Q: The target is a Knr4/Smi1-like domain-containing protein from Pseudomonadota: MSIQDVLKDGQLNEGASSAAIQAAIAALGRSLPSDYLQFIGEHDGGEGFIGDNYLILWSSGELATFNHEYEVEQYAPGIVLFGSDGGGEGYGFDTREASMPVVRIPFIGMNLRYATRVAENFNDLLVQLAK

The starting nanobody, numbered sequentially along its chain, is: EVKLVESGGGLVQPGGSLRLSCAASGSIVSFNYMGWYRQTPGKQRDLVADIKGSGTKNYGDSVKGRFTISRDNTKNTVYLQMNSLKPEDTAVYYCYGIDKRGRPYWGQGTQVTVSS

This is the structural model for those sequences.
């Protein structure tokens, strides 16, 4: 199932170059899940509704900056944010687990104890939001 | 560069009131929502309140019924009316704004002290 088939009232960016993806990985200082990397190679961020859920996906160039600006390393070490629900919660990969499942975590009052596992991986997140 | 500037903090007696204001300098950024958090040294951030452009409001449990958030979208300004203040409300209060991309903007904070 392609995100283009389920995204409504929004848009997807063009894909990131290999150089942009490698720069993002280097700036974050850690690997990212392969399904997510494939996705951003096809669409470097975007936003819209999937079902009744709004999804904002940050571009590869925004990842390190936004994680720094939210102080994620201080307040939720091990989480790498990649997007938002548009309603005050962020989506991120939980790099404390090798499978890097997707969690939802509040931006304000951010703490690992408030992280909720919402998907097994990035592609699964799209499936879960479409339900 | 967009900056958020808080005002209205100060010293107040228990049971008193203060009104905080926060305005964005710079004319370019439209915020999905604006709000307030507070922090006491050695403690984690505490959500106080936020408000979306639509007017939808969210409050932290410890301030419900005592604090009221409001927003003037034409001025990109958010207000926090704090009533029935308690010593536990003593903190640095920070304004924040989140643009439509999800990028945060932070104020430098304003001290609120509730003390006899």
């Amino acid at each position: 199932m392609s995100i283009q088939d389920v995204l409504k009232d929004g848009q997807l960016n063009e894909g990131a170059s290999s150089a942009a993806i490698q720069a993002a990985i280097a700036a974050l200082g850690r690997s990212l899940p392969s399904d997510y990397l494939q996705f951003i190679g096809e669409h470097d961020g975007g936003e819209g509704f999937i079902g009744d859920n709004y999804l904002i996906l940050w571009s590869s160039g925004e990842l390190a900056t936004f994680n720094h600006e939210y102080e994620v390393e201080q307040y939720a070490p091990g989480i790498v944010l990649f997007g938002s629900d548009g309603g005050g919660e962020g989506y991120g990969f939980d790099t404390r687990e090798a499978s890097m499942p997707v969690v939802r975590i509040p931006f304000i009052g951010m703490n690992l104890r408030y992280a909720t596992r919402v998907a097994e991986n990035f592609n699964d997140l799209l499936v879960q939001l479409a339900k | 560069e967009v900056k958020l500037v808080e005002s209205g903090g100060g010293l107040v007696q228990p049971g008193g009131s203060l009104r905080l204001s926060c305005a964005a300098s710079g004319s370019i950024v439209s915020f999905n929502y604006m709000g307030w958090y507070r922090q006491t040294p050695g403690k984690q951030r505490d959500l106080v309140a936020d408000i979306k452009g639509s007017g939808t409001k969210n409050y932290g449990d410890s301030v419900k019924g005592r604090f009221t958030i409001s927003r003037d979208n034409t001025k990109n300004t958010v207000y926090l009316q704090m009533n029935s203040l308690k010593p536990e409300d003593t903190a640095v209060y920070y304004c924040y704004g989140i643009d439509k991309r999800g990028r945060p903007y932070w104020g430098q904070g304003t001290q609120v002290t509730v003390s006899s």

A: All structures and binding outcomes here are predictions, not measurements.

Q: Can I mutate the binder's N to I at position 32 and R to N at position 103 without losing binding?

A: No, predicted binding drops sharply. In CDR3, R103 rests against target F66 and E69 and forms a salt bridge with E69, which neutral asparagine cannot do. N32, in CDR1, has no consistent contact. The variant has no reliable pose, so blaming the lost charge is an inference.

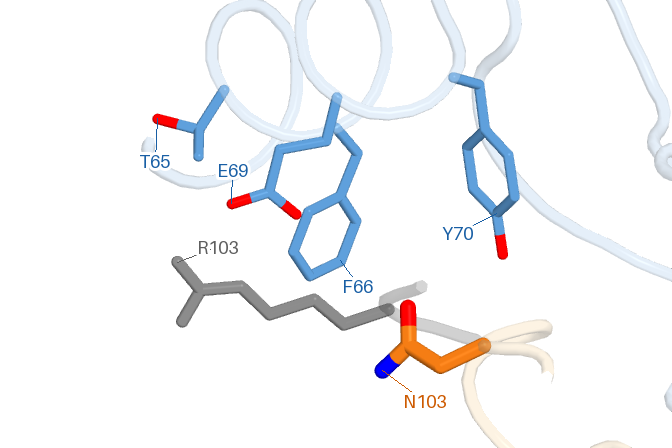
R to N at position 103, old side chain gray and new orange, with target T65, F66, E69 and Y70 in blue. Each close-up shows one of several predicted models, with close polar atoms joined by dashes; the discussion ignores those that don't recur across predictions.

Q: Which way do D to T at position 99 and P to I at position 104 push binding?

A: Steeply downward in the prediction, with no dependable placement. Within CDR3, D99 has no steady partner, but P104 lies against target E69 and Y70. Proline's rigid ring may shape the loop there.

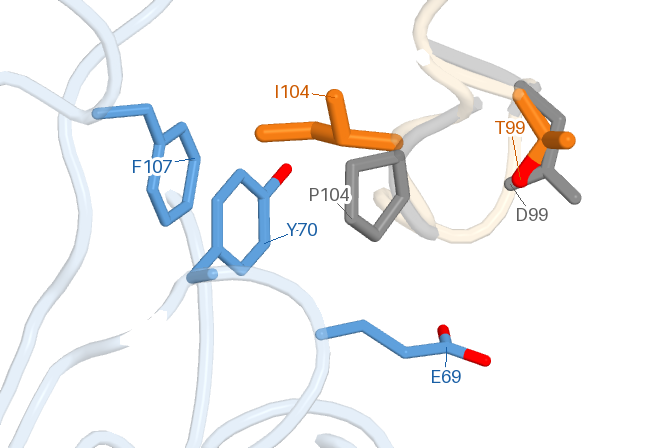
Mutations to T99 and I104, overlaid on the earlier pose, with target E69, Y70 and F107.

Q: Do Y to R at position 33 and K to L at position 100 help or hurt?

A: They hurt predicted binding badly, leaving the pose uncertain. CDR1's Y33 covers target G87 and G88 and hydrogen-bonds to the G88 backbone, while CDR3's K100 only grazes target E47 and I56. Either mutation could be responsible.

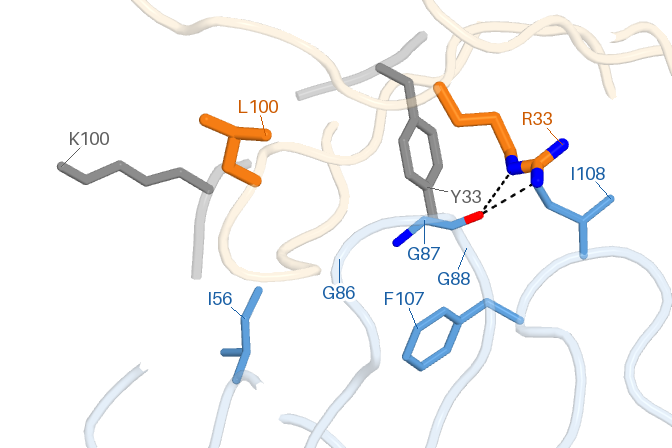
Mutations to R33 and L100, with target I56, G87 and G88.

Q: True or false: K to R at position 100 with R to E at position 103 beats the working design.

A: False, it is predicted to do far worse. No convincing pose emerges, but glutamate at 103 would plausibly repel target E69, the arginine's former partner.

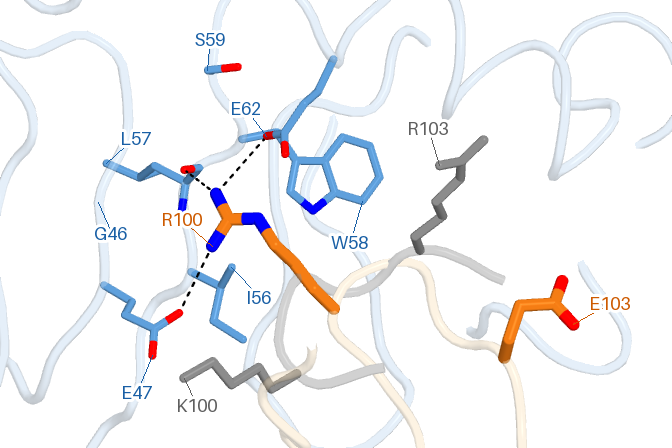
Mutations to R100 and E103, with target E47, I56, W58 and E62.

Q: What's the verdict on Y to D at position 96 and I to F at position 98?

A: Unfavourable, with weaker predicted binding and no settled pose. In CDR3, Y96 leans on target I108 and I98 brushes target Y70. A charge beside hydrophobic I108 may be costly, as may the added bulk at 98.

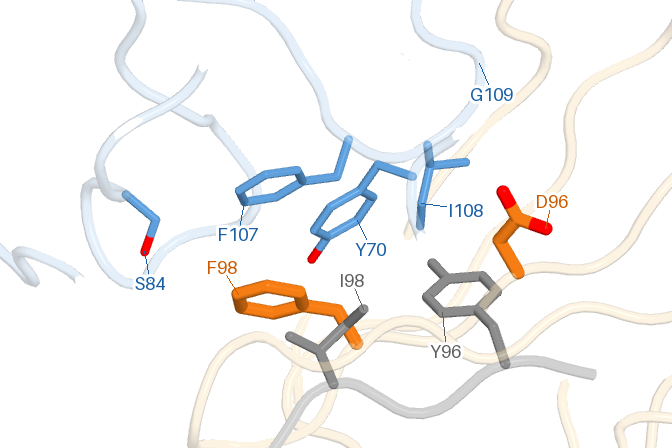
Mutations to D96 and F98, with target Y70, F107 and I108.

Q: I'm worried F to L at position 31 and K to Y at position 52 might wreck binding. Should I be?

A: No, predicted binding improves greatly, and this becomes the working design. CDR2's K52 has no steady contact, whereas Y52 lies against target G87 and hydrogen-bonds to its backbone, which glycine leaves accessible. Position 31, in CDR1, has no stable contact either way, so the tyrosine is the likelier contributor.

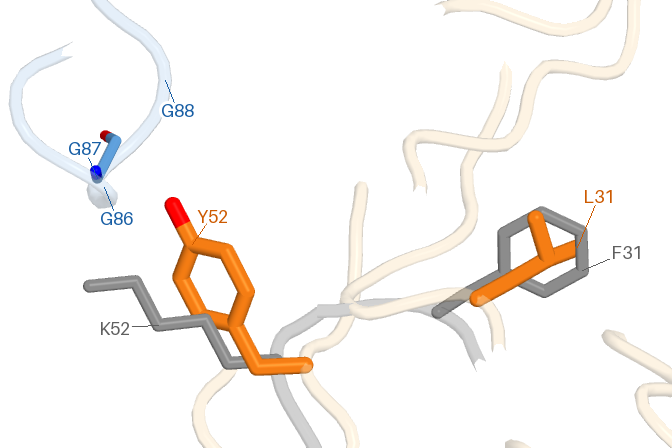
Mutations to L31 and Y52, with target G86, G87 and G88.

Q: Can I safely order Y to F at position 52 with P to L at position 104?

A: No, binding is expected to fall steeply, and the pose is unresolved. Phenylalanine lacks tyrosine's hydrogen-bonding hydroxyl, and leucine replaces the proline that fits against target E69 and Y70.

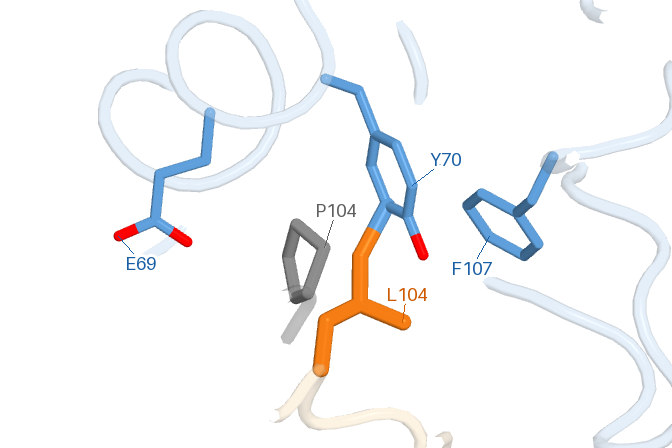
P to L at position 104, with target E69, Y70 and F107.

Q: In which direction do Y to Q at position 33 and G to S at position 53 push binding?

A: Upward in the prediction, so both join the working design. Y33 sits against target G88, while Q33 merely skims it. Position 53, in CDR2, makes no lasting contact before or after. The contacts don't explain this gain.

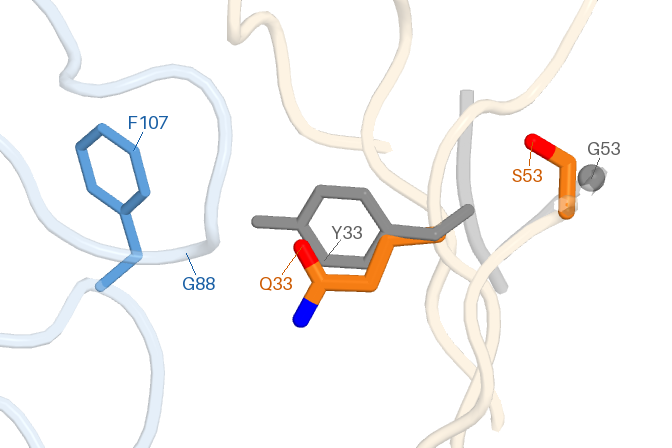
Mutations to Q33 and S53, with target G88 and F107.

Q: Do Q to S at position 33 and G to F at position 102 help or hurt?

A: They hurt predicted binding. In CDR3, F102 keeps glycine's backbone hydrogen bond to target Y70 and adds packing against I56, S84, G86, G87 and F107. However, binder Y52 stops packing against G87, binder I98 shifts from F107 to Y70, and S33 loses the light touch on G88. The new ring may displace useful neighbours.

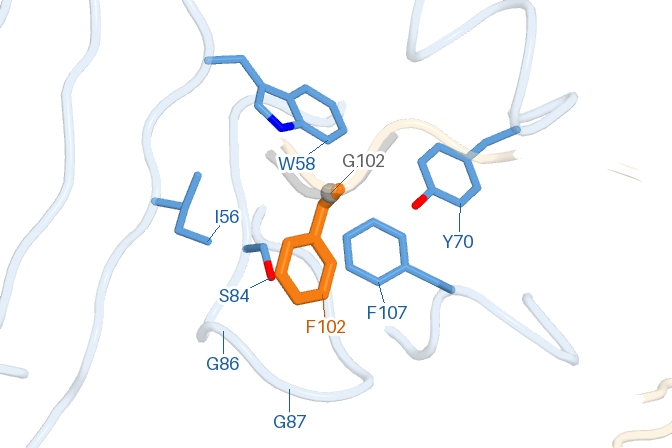
G to F at position 102, with target I56, Y70, G87 and F107.

Q: True or false: R to T at position 101 with R to M at position 103 outperforms the working design.

A: False, modelled binding is far weaker, without a trustworthy pose. CDR3's R101 forms salt bridges with target E47 and E62, plus hydrogen bonds with L57 and W58. Removing both arginines probably leaves this acidic surface without partners.

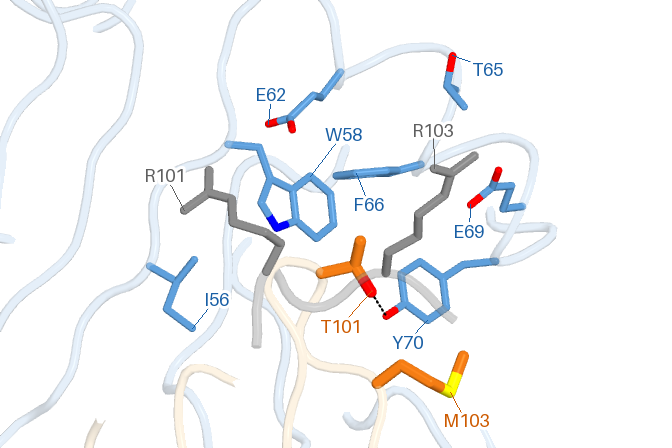
Mutations to T101 and M103, with target W58, E62, F66 and E69.

Q: What's the verdict on N to Q at position 32 and P to I at position 104?

A: Very unfavourable for predicted binding, with no clear placement. N32 only grazes target G86, so suspicion falls on losing the proline against target E69 and Y70.

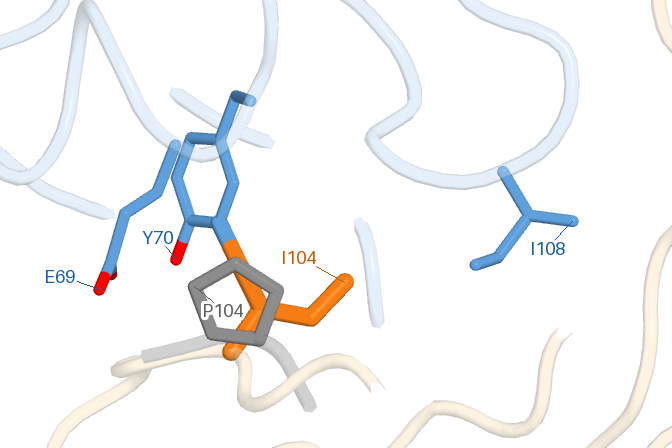
P to I at position 104, with target E69, Y70 and I108.

Q: Should I worry about Y to I at position 52 and P to V at position 104?

A: Yes, binding is predicted to worsen greatly, and the pose is unreliable. Isoleucine cannot reproduce tyrosine's hydrogen bond to target G87, and valine, though close to proline in size, lacks its backbone constraint.

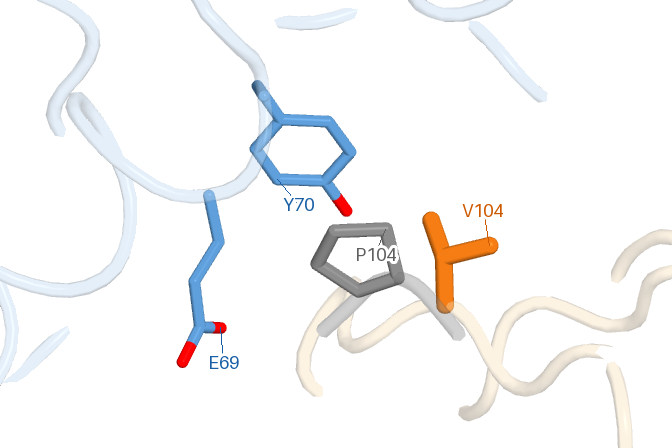
P to V at position 104, with target E69 and Y70.

Q: Can I order G to V at position 102 and P to W at position 104 without losing binding?

A: No, expect a large loss, with no credible pose. Both original residues are small and contact target Y70, so the larger pair may distort the loop there.

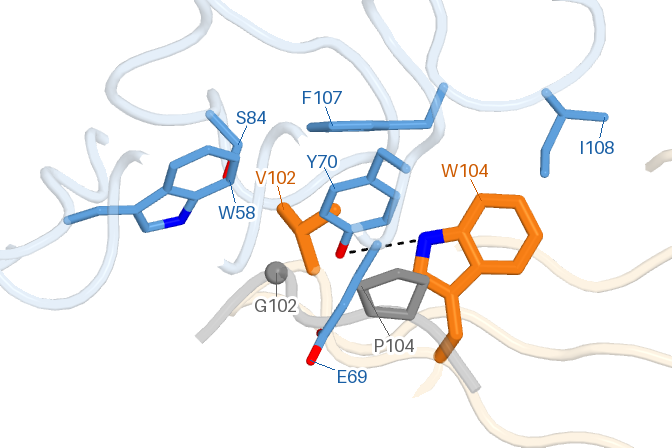
Mutations to V102 and W104, with target W58, E69, Y70 and F107.

Q: Which way do Y to F at position 52 and P to L at position 104 push the current working design?

A: Far downward again in the prediction, with the pose undetermined. Having Q33 and S53 doesn't rescue this pair, which alters residues facing target G87, E69 and Y70.

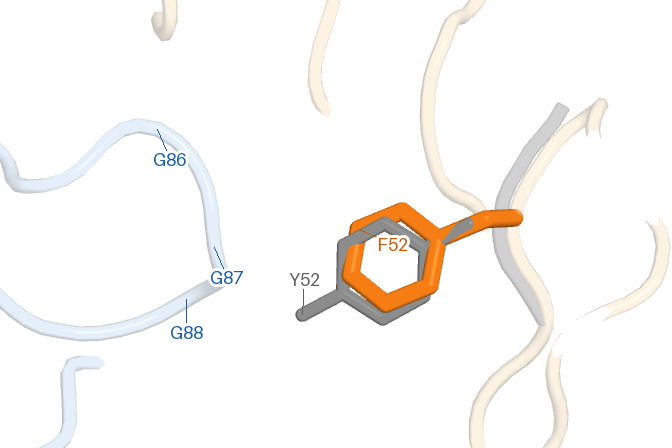
Y to F at position 52, overlaid on the earlier pose, with target G86, G87 and G88.

Q: Does Y to F at position 52 with G to D at position 102 help or hurt?

A: Neither: predicted binding is about level, and the working design stays. F52 still rests on target G87 but loses the hydrogen bond. D102 keeps the backbone bond to target Y70, nestles against I56, W58 and F107, and hydrogen-bonds to W58 and S84. Binder R101 trades its W58 bond for one to target G46's backbone. Gains may offset losses, or the hydroxyl may matter little, which would implicate L104 in the previous round.

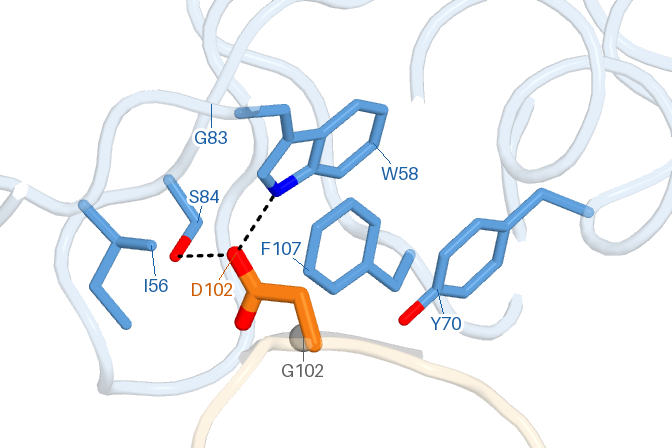
G to D at position 102, with target I56, W58, S84 and F107.

Q: True or false: R to N at both positions 101 and 103 beats the working design.

A: False, computed binding is far poorer, with no firm pose. Asparagine is polar but short and uncharged, so it cannot replace the salt bridges to target E47, E62 and E69.

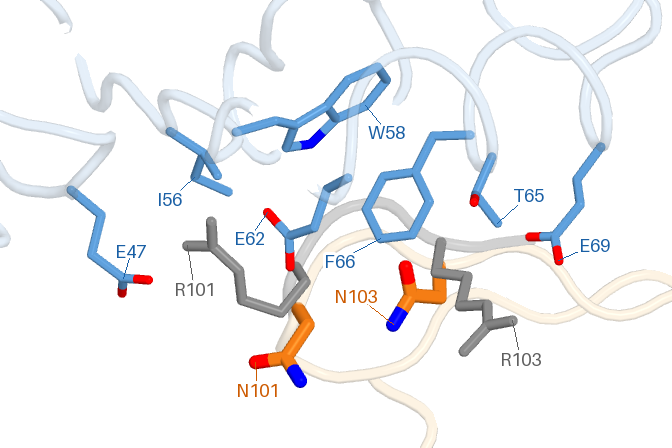
Mutations to N101 and N103, overlaid on the earlier pose, with target E47, E62 and E69.

Q: What's the verdict on Y to F at position 96 and K to D at position 100?

A: Neutral: predicted binding hardly moves, and neither is kept. F96 meets target I108 as tyrosine does, suggesting the ring suffices. K100 skims target I56, and D100 skims I56 and E47, perhaps too lightly for charge to matter.

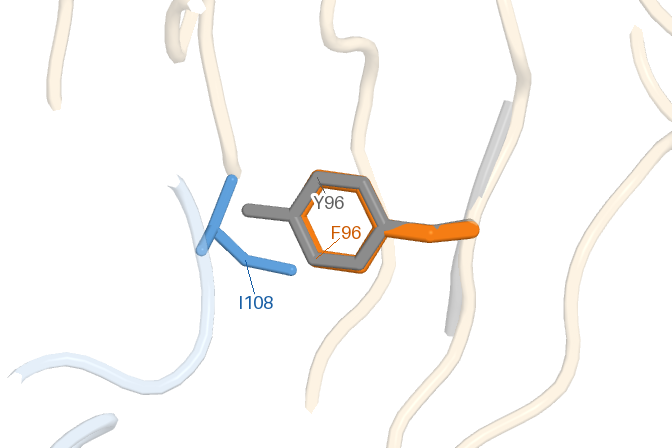
Y to F at position 96, with target I108.

Q: Which design is best overall?

A: The one carrying L31, Q33, Y52 and S53, with a confidently modelled interface and far better predicted binding than the start: EVKLVESGGGLVQPGGSLRLSCAASGSIVSLNQMGWYRQTPGKQRDLVADIYSSGTKNYGDSVKGRFTISRDNTKNTVYLQMNSLKPEDTAVYYCYGIDKRGRPYWGQGTQVTVSS

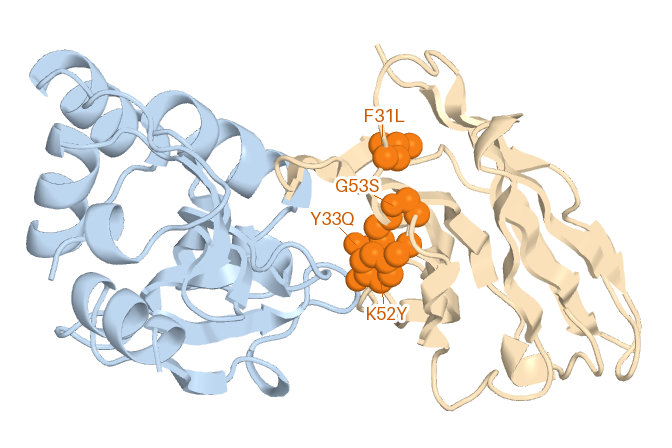
The final complex, target pale blue and binder pale orange, with mutated side chains as orange spheres.

Q: What does this target want from a binder?

A: The predictions favour arginines at 101 and 103 facing target E47, E62 and E69, proline at 104 against E69 and Y70, and an aromatic ring at 52 over G87. Target I108 is covered by binder L47, W106 and a ring at 96, and target F107 by binder I98. The framework adds polar contacts, from Q39 to target Y75, Q44 to N111 and R45 to E71.

Position 102 accommodates glycine or, alongside F52, aspartate, and position 100 appears tolerant of a reversed charge. The predictions argue against removing the two arginines, replacing the proline, or putting a charge at 96 or hydrophobic bulk at 102. Because every round pairs two mutations, these single-position preferences remain inferences.